# A nanobody against Artemia CG2811: design review

A tryptophan on one of the target's helices marked the site where the starting nanobody brought its CDR1 and CDR3 loops together. The target was the putative gamma-glutamylcyclotransferase CG2811 isoform X1 from Artemia franciscana, and the sequence used may be one domain of it.

Target sequence: MLVFVYGTLKRGEPNHCWLTDDKNGCAKFLMFGKTASKYPLVIGSEYNIPFLLKPYDEFAIGHNVIGEVYDVDEKMLSNLDVLEQHPTFYRREEISIATDDGNLLCWTYFLVDCRPELLKLPFLTEYSNEGSHGLRYVESMLIFIYATIFGLDVVERTLKEQMTNPS

Starting nanobody (VHH): QVQLVESGGGLVQPGGSLRLSCVASGFNYIDRAANWFRQAPGKEREFVAGVLWNDGSTYYADSVKGRFTVSRDDAKNTVYLQMNSLKPEDTGVYYCKRLLGLALIELWGQGTQVTVSS

In silico complex, binder last:
């Protein structure tokens, strides 16, 4: 089964280890690719999460998003669905990915709630945690550091903004 | 859909103990972190304790260090807060928060009341 990853799961990105851990199943890197259609890719939430959007608004076009194509087994796809909270937080769809081997249909995770505020964020062609946007992925352990350094009001405000996502 | 339910609160005398539970109901989720918060009447919500899934590290507010212990039972999908040597200033509503998946999706319980009084 082919999966296209565009965010923190890519090689050299913070969550790549979930693809390489044999406990989660098997994932084999095949090639680089880009989405054949254009989509908005944004850095959202206070945790700096790359969100791939599929808005109905024709004015929010975005880019052909660069990423990686993996061949995954059923166990890995099932675990990715749990990690991404499919189909409630993300929903995976098969989309066309342009590669050096032609166009491939790949499973790709889209954010379910494409709020209008997200469409006001900068649209990226390619995600990198070290990218020029300066927005680093905030791992769960850093919440302790933020609570200790910046006080609980900062952490609480951040959490309330996260909770305004639809259920 | 995953939901969190806190329990174990109640009325206890100073010096007493309580054990709070935060049970996740539902299936197919991966915890990244869990935190306990509390809120006294007329005060802001404050961090109490937390635990990380990556290495099992725990963290405590200075006001509860040595008295409170956070732990987890993954088989029961439960996070605990053991509260010993309770003081009147520990009175408040205790909330459990858990972070899920790669997007660090926040889930909150509705809270459980803890009252420390003679």
């Amino acid at each position: 089964m082919l999966v296209f990853v565009y965010g923190t799961l890519k090689r050299g990105e913070p969550n790549h280890c979930w693809l390489t851990d044999d406990k989660n199943g098997c994932a084999k890197f095949l090639m680089f690719g880009k989405t054949a259609s254009k989509y908005p890719l944004v850095i959202g939430s206070e945790y700096n999460i790359p969100f791939l959007l599929k808005p109905y608004d024709e004015f929010a076009i975005g880019h052909n998003v660069i990423g990686e194509v993996y061949d995954v087994d059923e166990k890995m796809l099932s675990n990715l669905d749990v990690l991404e909270q499919h189909p409630t937080f993300y929903r995976r769809e098969e989309i066309s990915i342009a590669t050096d081997d032609g166009n491939l249909l790949c499973w790709t995770y889209f954010l379910v709630d494409c709020r209008p505020e997200l469409l006001k964020l900068p649209f990226l062609t390619e995600y990198s945690n070290e990218g020029s946007h300066g927005l680093r992925y905030v791992e769960s352990m850093l919440i302790f550091i933020y609570a200790t350094i910046f006080g609980l009001d900062v952490v609480e405000r951040t959490l309330k903004e996260q909770m305004t996502n639809p259920s | 859909q995953v939901q969190l339910v806190e329990s174990g609160g109640g009325l206890v005398q100073p010096g007493g103990s309580l054990r709070l539970s935060c049970v996740a109901s539902g299936f197919n989720y991966i915890d990244r972190a869990a935190n306990w918060f509390r809120q006294a009447p007329g005060k802001e919500r404050e961090f109490v304790a937390g635990v990380l899934w990556n290495d099992g590290s725990t963290y405590y507010a200075d006001s509860v260090k040595g008295r409170f212990t956070v732990s987890r039972d993954d088989a029961k999908n439960t996070v605990y807060l053991q509260m010993n040597s309770l003081k009147p200033e520990d009175t408040g509503v205790y909330y459990c928060k858990r972070l899920l998946g790669l997007a660090l999706i926040e889930l909150w319980g509705q809270g459980t009341q803890v009252t420390v009084s003679s």

All structures and binding outcomes here were computed, and none was measured. Residues are numbered sequentially along each chain, without an antibody numbering scheme.

## The end of CDR3 and the CDR2 edge

The first round, I105G, removed the CDR3 side chain that lay against the target's Gln85 and Phe89. Predicted binding was greatly reduced, and the variant could not be placed reliably on the target. Glycine probably both gave up a nonpolar contact and loosened the loop.

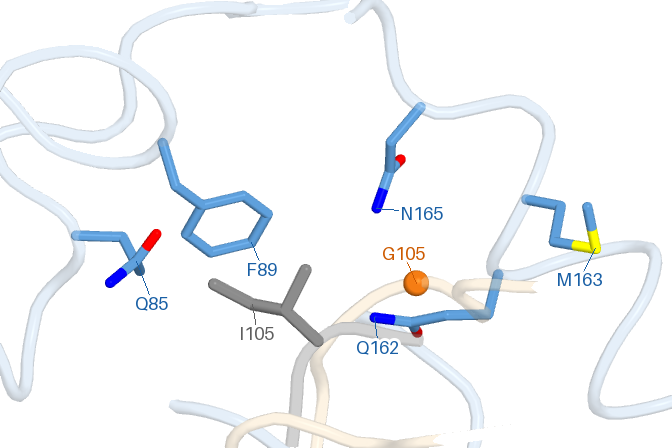
I105G overlaid on the earlier pose near target Gln85 and Phe89, with the old side chain gray, the new one orange and target residues blue. Each close-up shows one of several predicted models, with close polar atoms joined by dashes; the text counts only contacts that most of the models share.

W53R replaced a CDR2 tryptophan that had no consistent contact with the target. The variant was predicted to bind more weakly and had no well-defined binding position. The contacts did not explain this, though the tryptophan may have supported the neighboring loops.

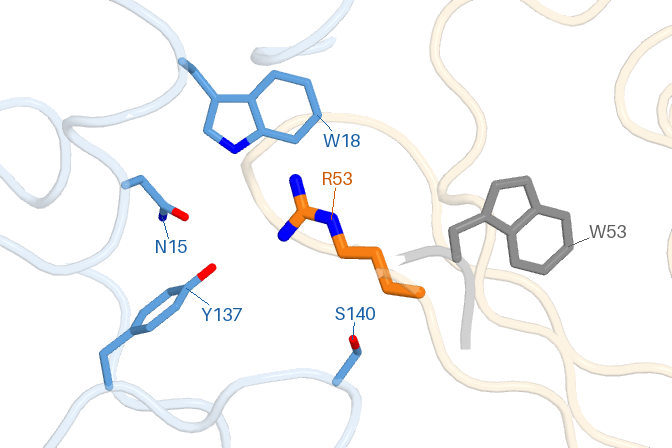
W53R overlaid on the earlier pose, with target Asn15, Trp18, Tyr137 and Ser140.

E106Y changed a CDR3 glutamate that rested against and hydrogen-bonded to the target's Tyr47, close to the like charge of target Glu46. The result was a large predicted loss, with no dependable model of the complex. Any relief from charge repulsion was apparently outweighed by disturbing the fit with Tyr47.

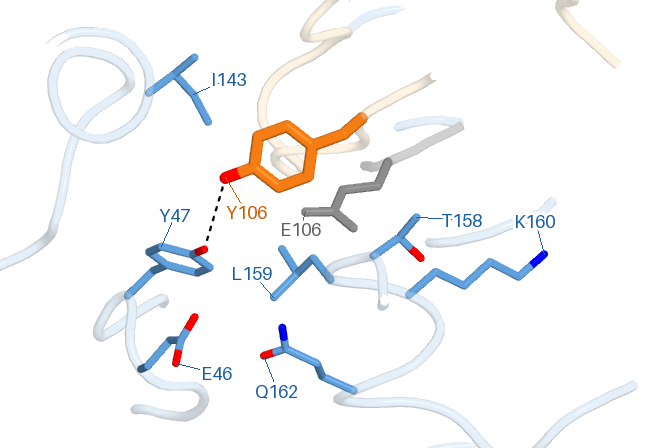
E106Y beside target Glu46, Tyr47 and Ile143.

## CDR1 at the target's Trp18

In R32I, the residue replaced was a CDR1 arginine that leaned on the target's Trp18. Predicted binding was reduced. The isoleucine found no lasting partner and the nanobody shifted, suggesting that a short, branched side chain could not reach the ring as arginine had.

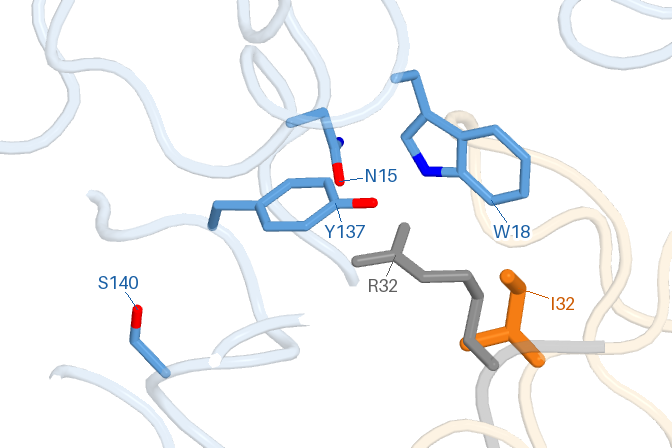
R32I with target Trp18, Asn15 and Tyr137.

R32L put leucine in place of the same arginine beside Trp18. This variant was predicted to bind far more weakly than the running best, and its placement was uncertain. Both aliphatic replacements lacked arginine's length and its flat, charged tip, features that plausibly suit an aromatic neighbor.

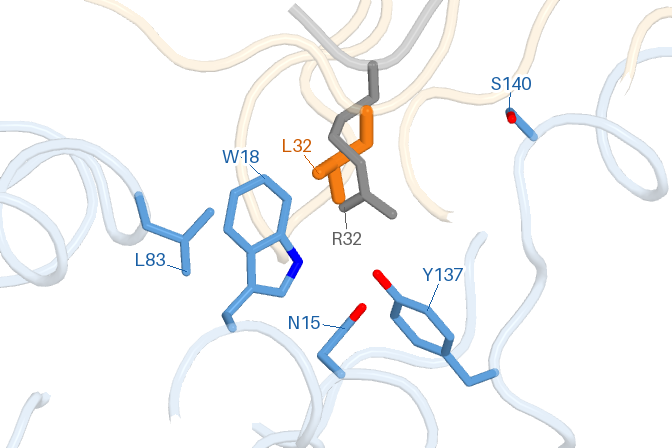
R32L with target Trp18, Leu83 and Tyr137.

## CDR3 and the neighboring CDR1 rim

A103L enlarged a CDR3 alanine that sat against the target's Phe89 and Tyr90. The change was predicted to diminish binding. Leucine touched target Ile49 and Tyr90, the nanobody moved, and binder Asn28 lost its backbone hydrogen bond to target Gln85. The extra bulk may have levered CDR1 out of position.

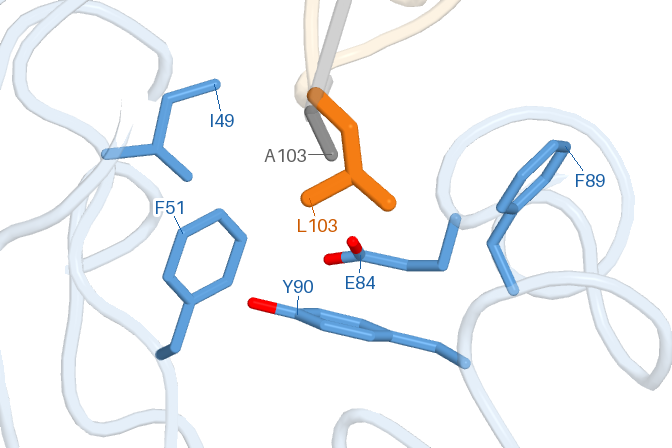
A103L among target Ile49, Phe89 and Tyr90.

G101F added a ring to a CDR3 glycine that only grazed the target's Leu83. A large predicted loss followed, and no trustworthy arrangement of the complex emerged. There may have been no room for the ring, or the loop may have needed a backbone shape that glycine adopts easily.

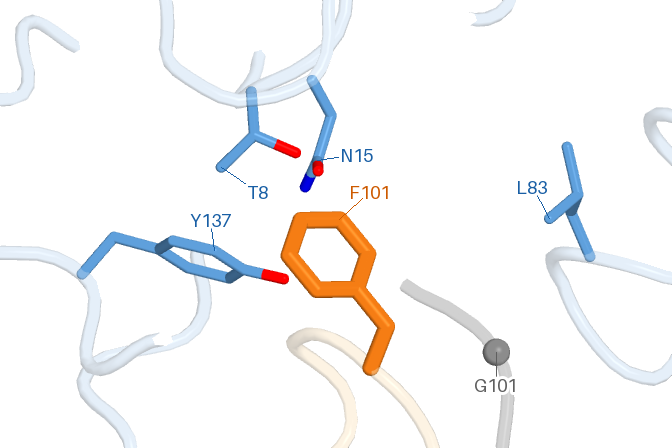
G101F overlaid on the earlier pose, with target Thr8, Asn15, Leu83 and Tyr137.

E106R reversed the charge of the binder glutamate that bonded to target Tyr47 near Glu46. Predicted binding was sharply reduced, and the nanobody had no clear position on the target. Arginine could in principle have paired with Glu46, so this result, like E106Y, suggested that glutamate's fit with Tyr47 mattered more than the nearby charge.

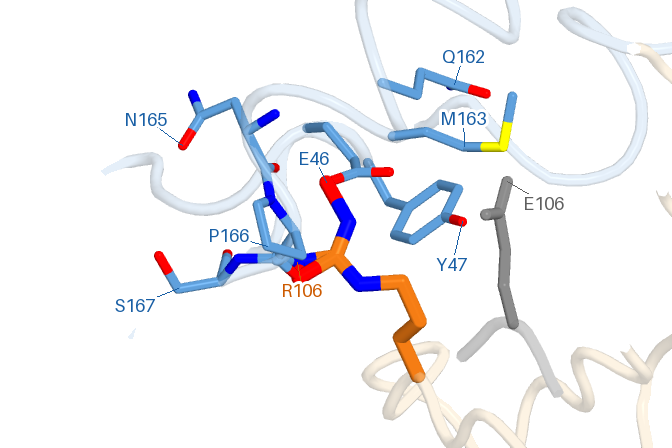
E106R beside target Glu46 and Tyr47.

Y29D replaced a CDR1 tyrosine that brushed the target's Val82 and Gln85. The variant was predicted to bind more weakly. Aspartate made the same faint contacts, but binder Asn28 lost both its contact with Val82 and its hydrogen bond to Gln85. The tyrosine probably helped hold its neighbor in place.

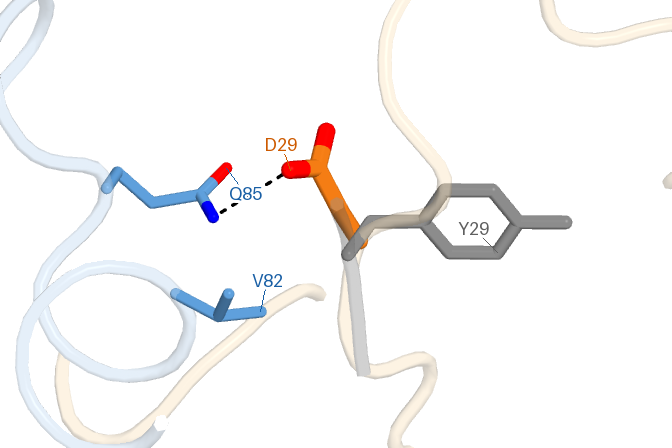
Y29D near target Val82 and Gln85.

L104V shortened the CDR3 leucine that lay on the target's Tyr47. It brought a predicted loss, leaving the starting design as the running best. Valine still touched Tyr47, so the contacts gave no clear cause, although a smaller side chain would be expected to bury less surface.

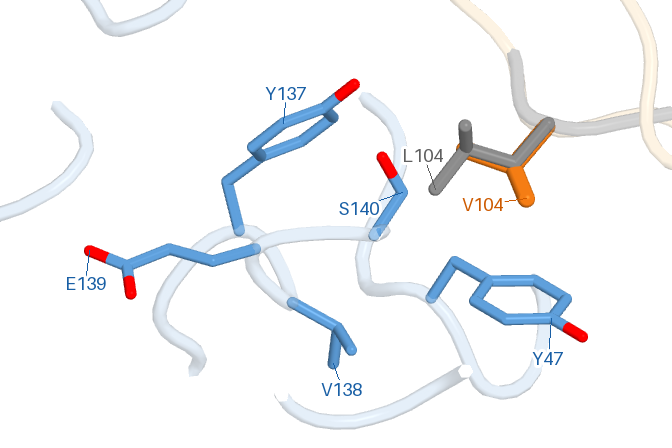
L104V with target Tyr47, Tyr137 and Glu139.

L100I exchanged a CDR3 leucine, in marginal contact with the target's Gln85, for its isomer. Predicted binding was improved, and the variant became the running best. Isoleucine settled against Gln85 and the nanobody shifted. Binder Arg32 gained a salt bridge to target Glu139 and the binder's framework Phe47 reached target Phe150, while binder Leu52 left target Met141. Branching nearer the backbone may have steadied the loop, but the gain could also have come from the new distant contacts.

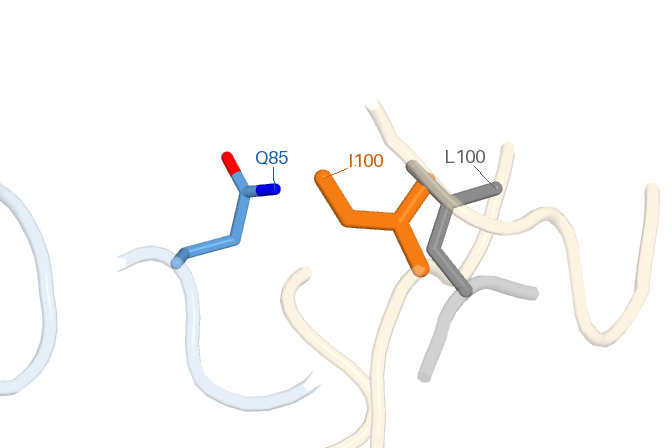
L100I beside target Gln85.

L104W, made on top of L100I, replaced a leucine that now touched the target's Tyr47, Tyr137 and Glu139. The change was predicted to boost binding and was carried forward. Tryptophan lay against target Tyr47, Tyr137, Ser140 and Ile143, with hydrogen bonds to Tyr137 and the backbone of Val138. Taken with the valine result, this suggested a space that favored a broad side chain able to form hydrogen bonds.

The nanobody also moved again. Its Phe47 traded target Phe150 for Phe144 and Ala147, its Leu52 met Ser140, and its Arg32 gave up the Glu139 salt bridge and a hydrogen bond to Tyr137.

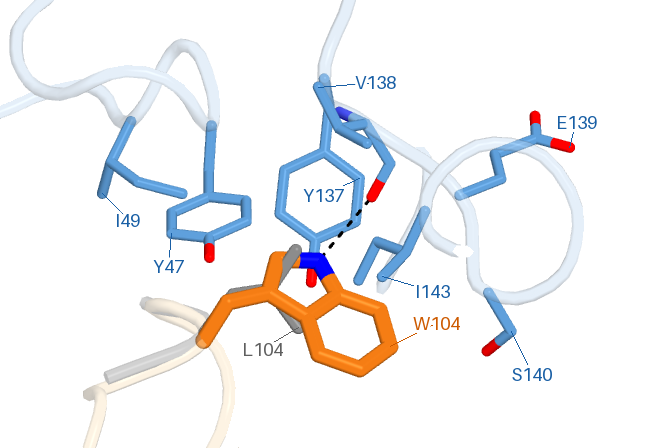
L104W among target Tyr47, Tyr137, Val138, Ser140 and Ile143.

## The Gln85–Phe89 surface and the Leu83 pocket

I105M, tried on L100I+L104W, replaced the binder isoleucine that spanned target Gln85 and Phe89. Predicted binding was greatly reduced. Methionine kept only Phe89, and the nanobody shifted so that its Phe47 slid from target Phe144 and Ala147 to Ile149, and its Leu52 left Ser140. Isoleucine's compact, branched shape seemed to matter beyond its hydrophobicity.

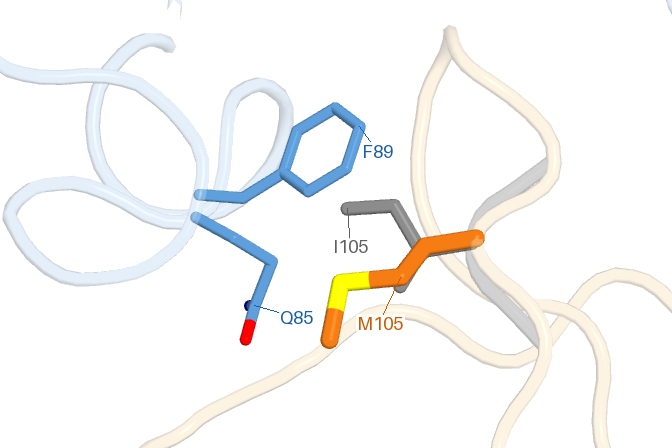
I105M with target Gln85 and Phe89.

L102F enlarged the CDR3 leucine nestled among the target's Leu9, Asn15, Trp18 and Leu83, where its backbone hydrogen-bonded to Tyr137 and to the backbone of Leu83. The outcome was a predicted loss. Phenylalanine kept all of this and added target Leu80 and Glu84, but binder Arg32 came off Trp18 and binder Trp104 came off Ile143. The pocket appeared to accept the ring only at the expense of neighboring contacts.

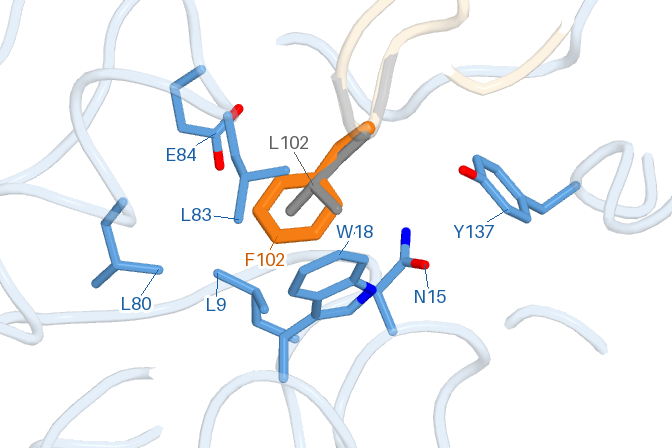
L102F among target Leu9, Trp18, Leu80, Leu83 and Glu84.

I105E put a charge in place of the binder isoleucine at target Gln85 and Phe89. The variant was predicted to bind more weakly than the running best. Glutamate touched only Phe89, and binder Arg32 lost target Trp18. As with methionine, losing Gln85 was a likely cost, and a carboxylate is generally a poor partner for an aromatic face.

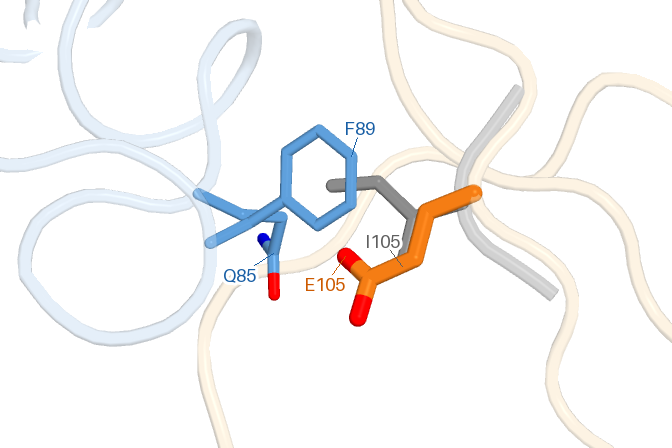
I105E with target Gln85 and Phe89.

## CDR2 at the Phe144 helix

Y59G removed a CDR2 tyrosine that rested on the target's Phe144. Predicted binding was essentially unchanged, and the running best was kept. Glycine made no persistent contact, which suggested that the tyrosine had contributed little, perhaps because other binder residues also covered Phe144.

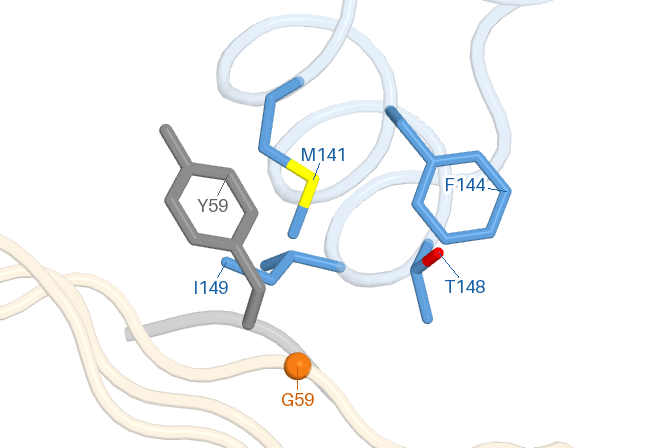
Y59G near target Met141, Phe144 and Thr148.

## The whole interface

The best design overall was L100I+L104W. It was predicted to bind far more tightly than the starting nanobody, and its interface was modelled with confidence.

Final nanobody: QVQLVESGGGLVQPGGSLRLSCVASGFNYIDRAANWFRQAPGKEREFVAGVLWNDGSTYYADSVKGRFTVSRDDAKNTVYLQMNSLKPEDTGVYYCKRLIGLAWIELWGQGTQVTVSS

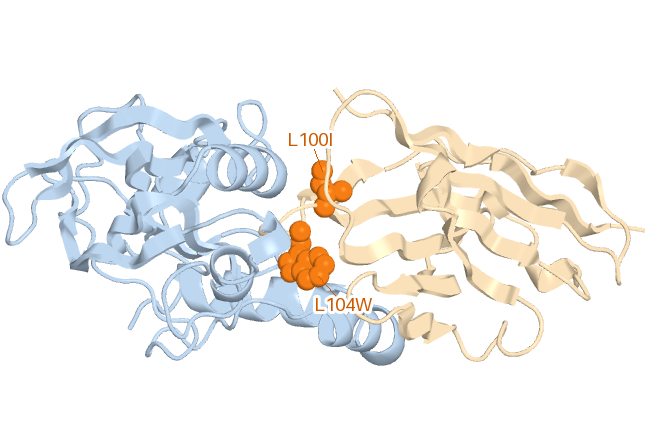
The final complex, with the target pale blue, the binder pale orange and the side chains of L100I+L104W as orange spheres.

The predictions favored an interface carried by CDR3. On the binder, that meant isoleucine at 100 against target Gln85, leucine at 102 in the Trp18–Leu83 pocket, and a large, hydrogen-bonding aromatic at 104 against Tyr47 and Tyr137. They also favored branched, nonpolar isoleucine at 105 across Gln85 and Phe89, and glutamate at 106 on Tyr47. In CDR1, the long Arg32 on target Trp18 and the aromatic Tyr29 beside binder Asn28 were worth keeping, whereas Tyr59 in CDR2 looked dispensable.

The predictions disfavored added bulk at binder positions 101 to 103, a smaller side chain at 104, aliphatic residues at 32, and replacing Glu106 merely because it sat near a like charge. They also argued against treating residues with little target contact, such as the binder's Tyr29, Trp53 and Gly101, as free to change.